Reading the interface between a nanobody and a Paenibacillus peptidase

The starting design is a 124-residue nanobody, modelled with all three of its CDR loops against a peptidase from Paenibacillus sp. Soil787.

Target sequence: MDYIDITSENPQILYDYPIVCIFGGDPFYLLDEIKKAKVDDILIDIKERGGSIVMGHSSGAAVLGKTIIHANILHPEWNNIGLADFDAIGIIQEIILPHHNRYHGREQTLVDLEMKENIKLTRIEDGHYLVI

Starting nanobody: QVQLQESGGGLVQAGGSLRLSCAASGRTLSINTMGWFRQAPGKEREFVATVDWLDGSTVYADFVKGRFTLSRDNAKNMVYLQMNSLKPEDTAVYYCGATLQSITVSGSGAPYYWGQGTQVTVSS

Backbone model:
């Protein structure tokens, strides 16, 4: 690899690879960049065609799901760019919470969020990837 | 892209202290993790300490716990490694390293961006 800077490279090259993996720390910045470059459309098309694997780690896993609204509710201070539209890539209709192990002692906060927002969080621990 | 610049290396006697600094510049909003690795002559580069750029959590290698402290200045995009109780076996080139938010192909992990390194020499 190759890695691809989606702000300056042609994302069409993603069609040529058998494995595409998304890494990220700041979910708001990452999602904004993906949507601006139309990488979300490409990833959905790659999945629909078959033959390639799409993976996500950390915030890269979170952005593959339905929404990152939970990240903004849990960590509004992380939203430095002021993202207002939390609809994510939507390859999978789950809502992904990465780094669940870092919420030790705070599980009730997650349960309360699920009830208040009427959502279900799919919890992923450190070191695990979402594979689609 | 990000650029990483280390400073603070030098020669110190065993038992002494040094403070390494690393400045990040460029597209710093894209940083995922940042920290320190070291490489002694004839050895592989080894992990020393990292900090998660978003939530500030730190991880240390077992061999440096209690002697080295990693800290971060958010306003300046700086990380620091305070090295105390230095031993001759700590002699190495110390590299500042960072990972970025990225899309990778072919299944490789996220690559590190490296500074040029700063020499730390601990004499007996």
């Amino acid at each position: 690899m190759d890695y691809i800077d989606i702000t300056s490279e042609n994302p069409q090259i993603l069609y040529d690879y058998p494995i595409v993996c998304i890494f990220g720390g700041d979910p708001f910045y990452l999602l904004d960049e993906i949507k601006k470059a139309k990488v979300d459309d490409i990833l959905i098309d790659i999945k629909e065609r078959g033959g390639s694997i799409v993976m996500g780690h950390s915030s890269g896993a979170a952005v593959l799901g339905k929404t990152i609204i939970h990240a903004n509710i849990l960590h509004p201070e992380w939203n430095n760019i002021g993202l207002a539209d939390f609809d994510a890539i939507g390859i999978i209709q789950e809502i992904i919470l990465p780094h669940h192990n870092r919420y030790h002692g705070r599980e009730q906060t997650l349960v309360d969020l699920e009830m208040k927002e009427n959502i279900k969080l799919t919890r992923i621990e450190d070191g695990h990837y979402l594979v689609i | 892209q990000v650029q990483l610049q280390e400073s603070g290396g030098g020669l110190v006697q065993a038992g002494g202290s040094l403070r390494l600094s690393c400045a990040a510049s460029g597209r710093t909003l894209s940083i995922n993790t940042m920290g320190w690795f070291r490489q002694a002559p004839g050895k592989e580069r080894e992990f020393v300490a990292t900090v998660d750029w978003l939530d500030g959590s730190t991880v240390y290698a077992d061999f440096v716990k209690g002697r080295f402290t990693l800290s971060r200045d958010n306003a300046k995009n700086m990380v620091y490694l305070q090295m105390n109780s230095l031993k001759p076996e700590d002699t190495a080139v110390y590299y500042c390293g960072a990972t970025l938010q990225s899309i990778t192909v072919s299944g490789s992990g996220a690559p590190y961006y490296w500074g040029q390194g700063t020499q730390v020499t601990v004499s007996s």

Residues are numbered sequentially along each chain, not by an antibody scheme. CDR3 runs like an extra strand between two target segments: binder S102 and T104 make backbone hydrogen bonds with target F23 and C21, while binder I103 and V105 do so with target I4 and D2. CDR1 reaches target D5, T7 and Y29, and CDR2 sits by target W78 and R102. Every structure and every effect on binding here is computed rather than measured.

Q: Binder L54 rests on target G25, D26 and W78, while binder N32 grazes target G24 and G25, and binder S57 grazes target R102. Is N32Y+L54F+S57N predicted to lose affinity?

A: Yes, a great deal compared with the start, and the mutant cannot be placed reliably. Two new aromatic rings may crowd the target loop around G25, but no single mutation can be blamed.

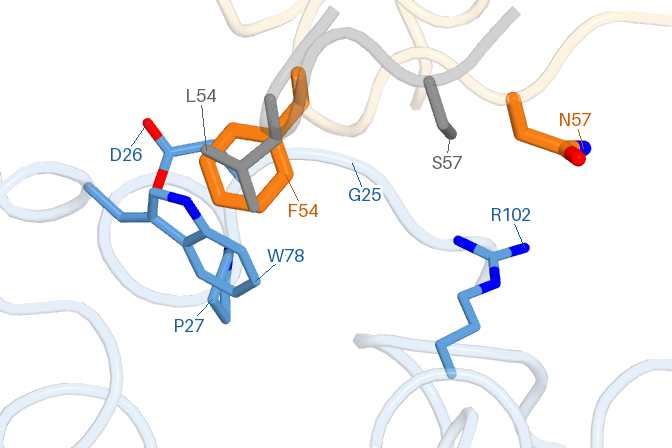
L54F and S57N near target G25, D26, W78 and R102, with old side chains gray, new ones orange and target residues blue. The close-ups each come from a single predicted structure, whose polar contacts are dashed; the discussion ignores those that don't recur across predictions.

Q: Binder S102 and T104 pair with the target strand and touch target Y3 and F23 respectively, while binder S108 brushes F23. Quick check on S102Y+T104E+S108T: gain, loss, or wash?

A: A predicted loss, with an uncertain binding position. A ring and a charge may both be awkward where the backbones run so close, though their effects cannot be separated.

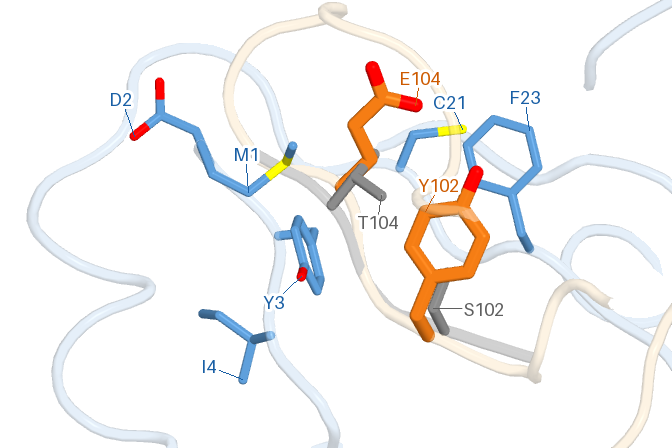
T104E and S102Y among target Y3, I4, C21 and F23.

Q: Would you expect T104N alone, at the binder position that pairs with target C21 and leans on F23, to destabilise the complex?

A: Yes, the complex is predicted to be less stable, and no dependable arrangement emerges. Asparagine's larger, more polar amide may fit poorly beside the aromatic ring.

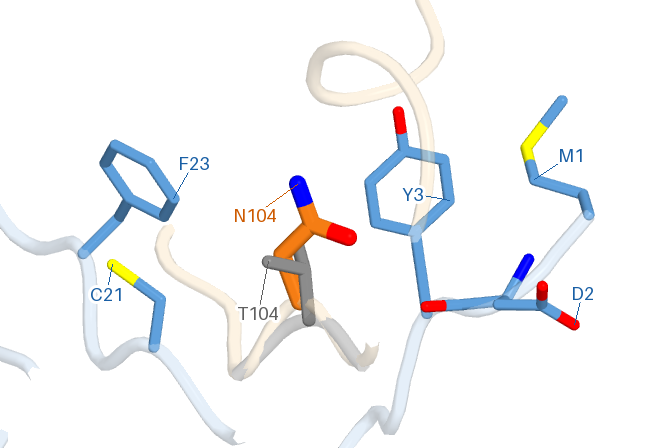
T104N beside target Y3, C21 and F23.

Q: Binder I103 pairs with the backbone of target I4 and touches I6. Does I103W lose predicted affinity?

A: Yes, by a wide margin, and where it would bind is unclear. Tryptophan keeps the hydrophobic character but is probably too bulky for the space isoleucine fills.

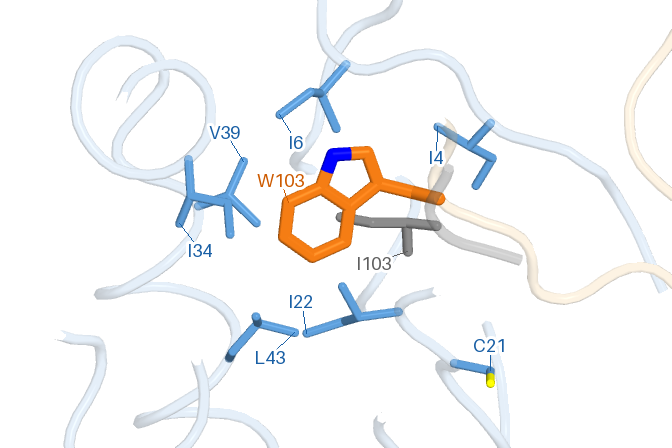
I103W among target I4, I6, C21 and I22.

Q: Binder R27 forms a salt bridge with target D5 and a hydrogen bond with T7. Is R27L a gain, a loss, or a wash?

A: A computed loss, without a trustworthy model of the complex. Leucine's side chain can make neither interaction, which suggests that this polar edge suits arginine better.

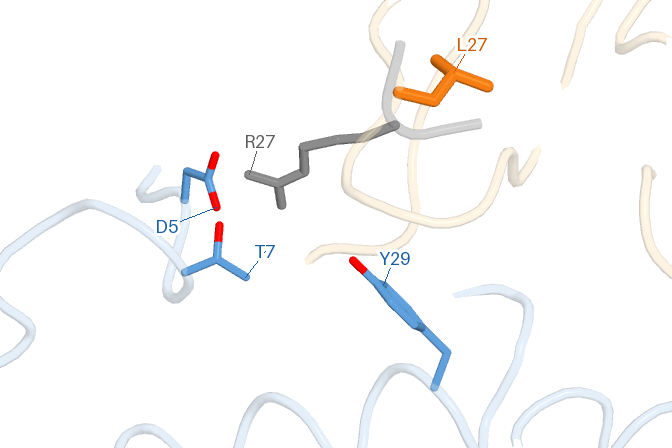
R27L, laid onto the earlier design's pose, near target D5, T7 and Y29.

Q: Binder Q101 lies against target G24, G25, D26 and L30, hydrogen-bonding to the backbone of G25 and D26. Would you expect Q101K to destabilise the complex?

A: Yes, severely in the prediction, which leaves its placement in doubt. Glutamine can both donate and accept hydrogen bonds. Lysine only donates, and its charge may be costly in this snug spot.

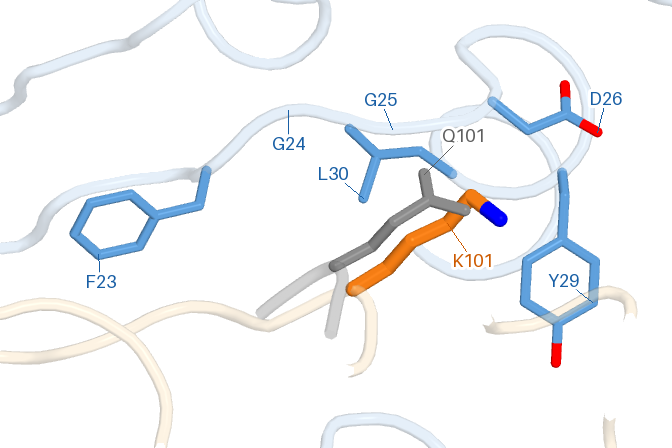
Q101K by target G24, G25, D26 and L30.

Q: Binder S102 touches target Y3 and pairs with F23, binder A110 leans on F23, and binder Y113 hydrogen-bonds to Y3. Is S102T+A110N+Y113H expected to lose affinity?

A: No, it gains a great deal of predicted affinity and becomes the best design so far. T102 keeps the pairing and adds a hydrogen bond to the backbone of target I4. N110 stays on F23, and H113 touches Y3 without the hydrogen bond. Elsewhere, binder Q101 reaches target Y29, and binder D52 loses its salt bridge with target R102. Threonine's liking for strands may help, but the credit belongs to the three mutations together.

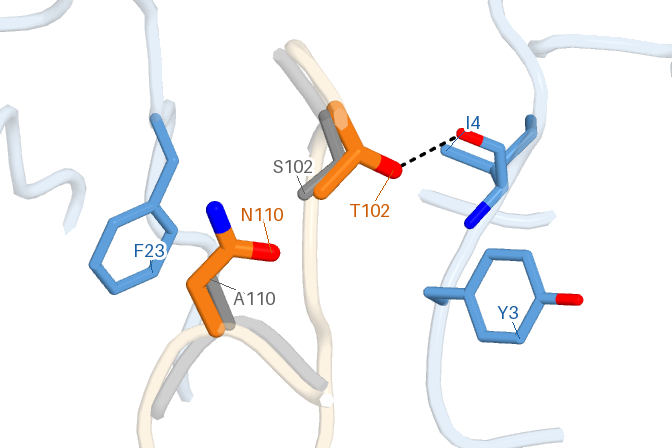
S102T and A110N beside target Y3, I4 and F23.

Q: Binder L29 rests against target Y29. Quick check on L29W: gain, loss, or wash?

A: A predicted loss against the new best design. W29 still meets the tyrosine, but binder S30 and Q101 lose touch with it, and binder R27 loses its close fit against target T7. The large ring may displace its neighbours, at a cost that new CDR2 bonds to target R102 do not repay.

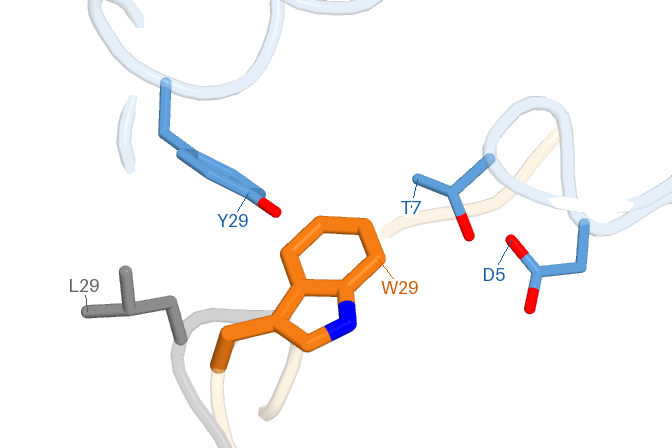
L29W near target D5, T7 and Y29.

Q: Binder L54 now touches target D26 and W78. Would you expect L54M to destabilise the complex?

A: No, the modelled complex is stabilised, and the mutation is carried forward. M54 covers target G25 as well, and its backbone hydrogen-bonds to W78. Binder N32 settles against target G24 and G25, although binder Q101 loosens its hold there. Flexible, unbranched methionine may follow this surface better than leucine does.

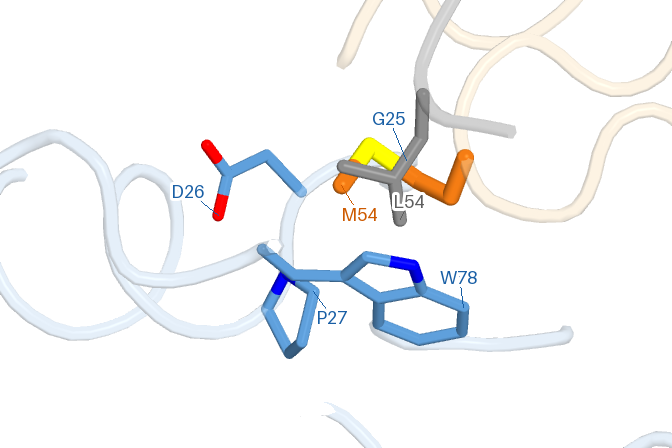
L54M against target G25, D26, P27 and W78.

Q: Binder G107 makes only glancing contact with target I19. Does G107A lose predicted affinity?

A: Yes, a great deal. Alanine grazes I19 much as glycine did, so the contacts do not explain the result. CDR3 may need a backbone shape here that glycine adopts more easily.

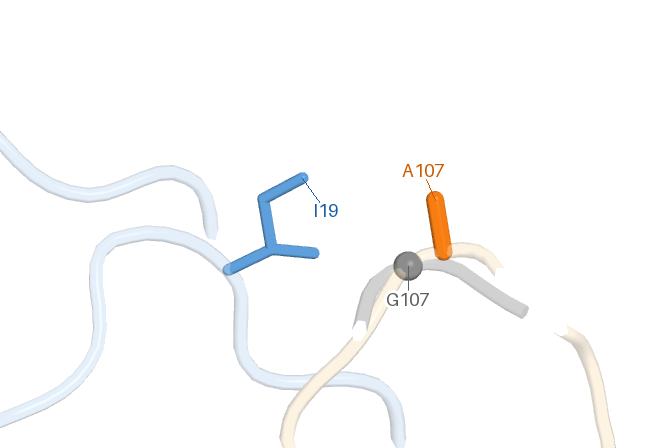
G107A near target I19.

Q: Binder S57 now sits against target R102. Is S57P a gain, a loss, or a wash?

A: A loss, by prediction. P57 hardly reaches the arginine, binder D52 loses its close contact with it, and binder M54 gives up its hydrogen bond to target W78. Proline's rigid ring probably distorts CDR2.

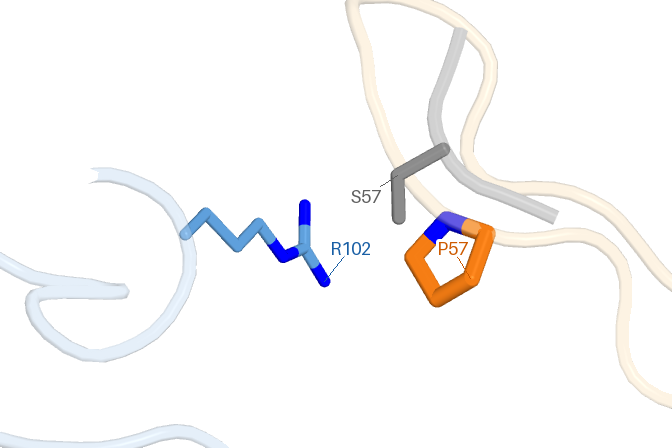
S57P next to target R102.

Q: Binder T104 still pairs with target C21 and touches F23. Would you expect T104S to destabilise the complex?

A: No, computed stability improves, making this the best design so far. S104 keeps those contacts and also meets target Y3. Binder S106 gains a hydrogen bond to target D2, and binder Q101 gains one to target E33. Dropping a methyl group may let the strand sit closer, a preference for smallness that would also fit the result with asparagine.

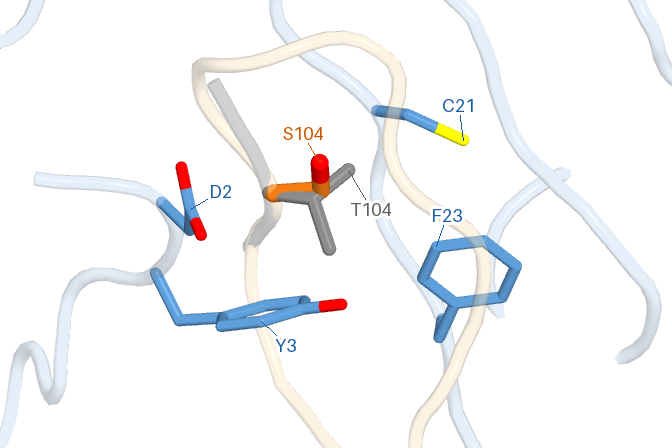
T104S among target D2, Y3, C21 and F23.

Q: Binder N32 lies against target G24 and G25. Is N32W predicted to lose affinity?

A: Yes, heavily, even though W32 extends its reach to target F23, H57 and S58. Binder Q101 shifts from target L30 and E33 toward D26, and binder S57 comes away from target R102. The ring seems to win its contacts by disturbing more useful ones.

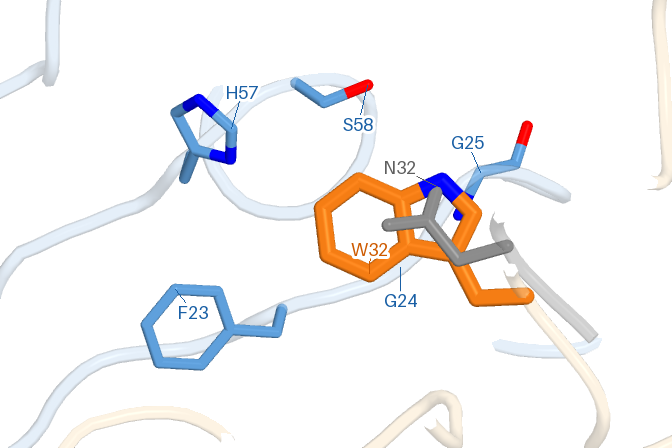
N32W by target F23, G24, G25, H57 and S58.

Q: Binder V105 touches target M1, D2 and Y17 and pairs with the backbone of D2. Quick check on V105P: gain, loss, or wash?

A: A large predicted loss. P105 still touches D2 and Y17, but the M1 contact and the backbone hydrogen bond are gone. Proline has no backbone NH to donate, so it likely breaks the pairing, and a new backbone bond from binder S106 to target I19 does not compensate.

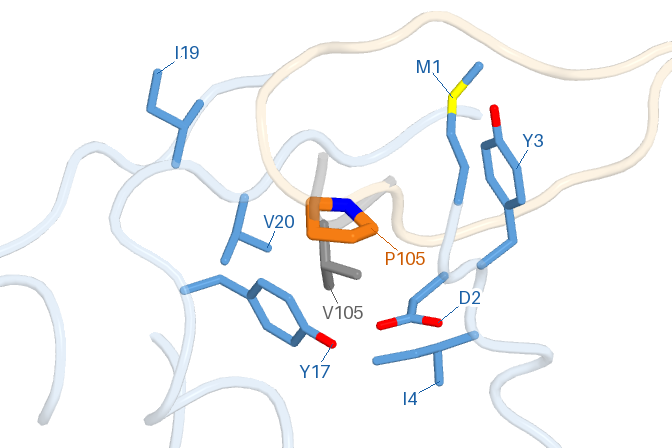
V105P near target M1, D2, Y3 and Y17.

Q: The backbone of binder G109 hydrogen-bonds to target Y3. Would you expect G109P to destabilise the complex?

A: No, predicted stability stays about the same, and the best design so far keeps its glycine. P109 preserves the hydrogen bond, presumably through its carbonyl, so this part of the loop appears to accommodate proline.

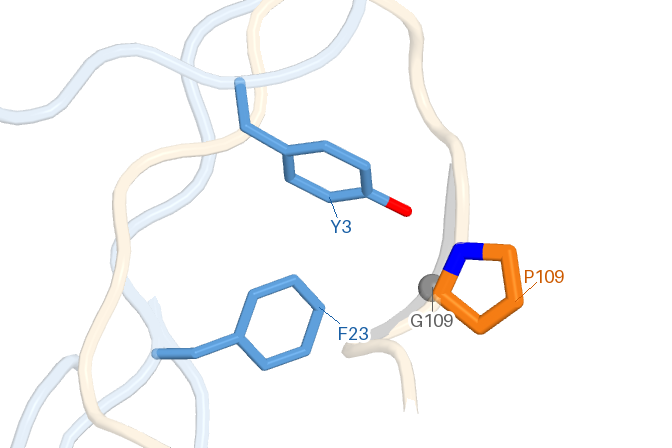
G109P beside target Y3 and F23.

Q: Binder T102 and S104 touch target Y3 and F23, and binder I103 touches target I4 and I6, all while pairing through their backbones. Does T102V+I103S+S104Y lose predicted affinity?

A: Yes, a great deal, and no convincing binding mode is found. The mutant removes a hydroxyl at 102, strips hydrophobic surface from 103 and crowds 104. Any of these could be responsible.

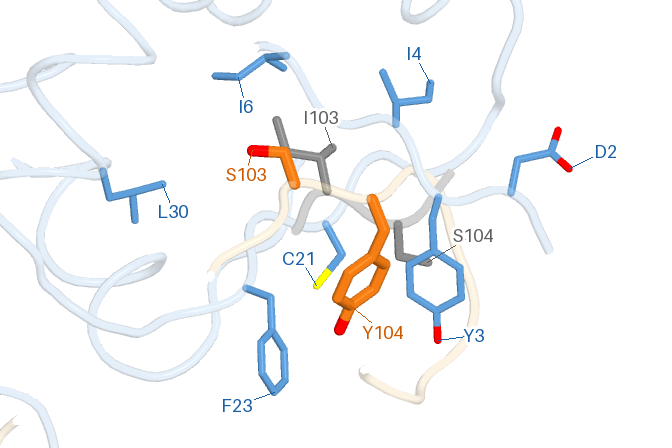
S104Y and I103S among target Y3, I4, I6, C21 and F23.

Q: Binder T102 touches target Y3 and F23, binder S108 touches Y3, and binder N110 touches F23. Is T102K+S108G+N110R a gain, a loss, or a wash?

A: A large computed loss, with the binder's position unresolved. Two long, positive side chains may be hard to house around these rings, though the added flexibility of glycine could also contribute.

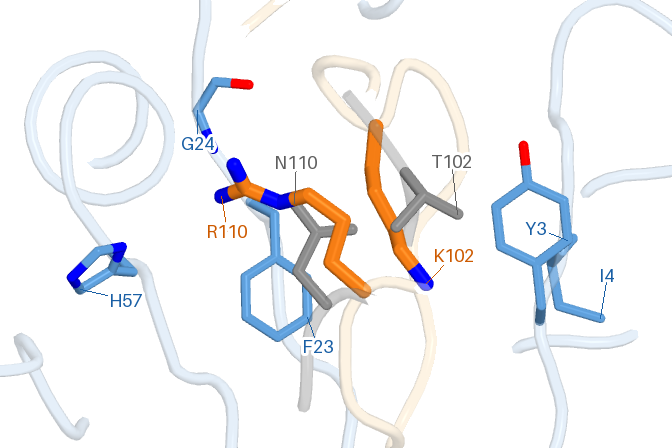
T102K and N110R near target Y3, I4 and F23.

Q: Binder N110 rests on target F23. Would you expect N110D to destabilise the complex?

A: Yes, strongly in the prediction. D110 still touches F23, but binder R27 loses the salt bridge it now has with target E33, and binder Q101 loses its hydrogen bond to the same residue. Aspartate is about the size of asparagine, so its negative charge against the ring is the likeliest cause.

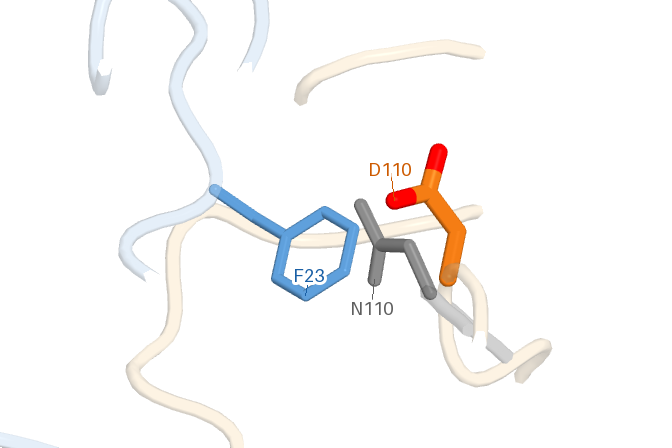
N110D beside target F23.

The best design overall carries L54M+S102T+T104S+A110N+Y113H. It has a confidently modelled interface and is predicted to bind far better than the start.

Final nanobody: QVQLQESGGGLVQAGGSLRLSCAASGRTLSINTMGWFRQAPGKEREFVATVDWMDGSTVYADFVKGRFTLSRDNAKNMVYLQMNSLKPEDTAVYYCGATLQTISVSGSGNPYHWGQGTQVTVSS

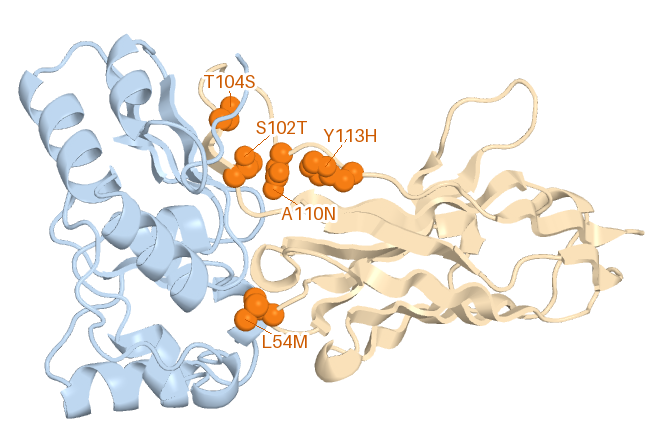
The whole final complex, with the target pale blue, the binder pale orange and side chains that differ from the start as orange spheres.

The predictions favor a binder whose positions 102 to 105 pair through their backbones with target F23, I4, C21 and D2. Along that strand they favor small hydroxyl side chains at 102 and 104, and moderate hydrophobic ones such as isoleucine at 103 and valine at 105. Nearby, they prefer glutamine at 101, glycine at 107 and a neutral residue at 110, against target F23.

In the other loops, they favor arginine at 27 near the target's acidic residues, leucine at 29 against target Y29, a compact side chain at 32, and methionine at 54 against target W78. Binder D52, D55 and S57 gather around target R102, although the two aspartates were never varied.

The predictions argue against tryptophan at binder positions 29, 32 and 103, added charge at 101 or 110, and proline at 57 or 105, though proline is tolerated at 109. On this target they reward a close fit that preserves the backbone pairing more than extra bulk.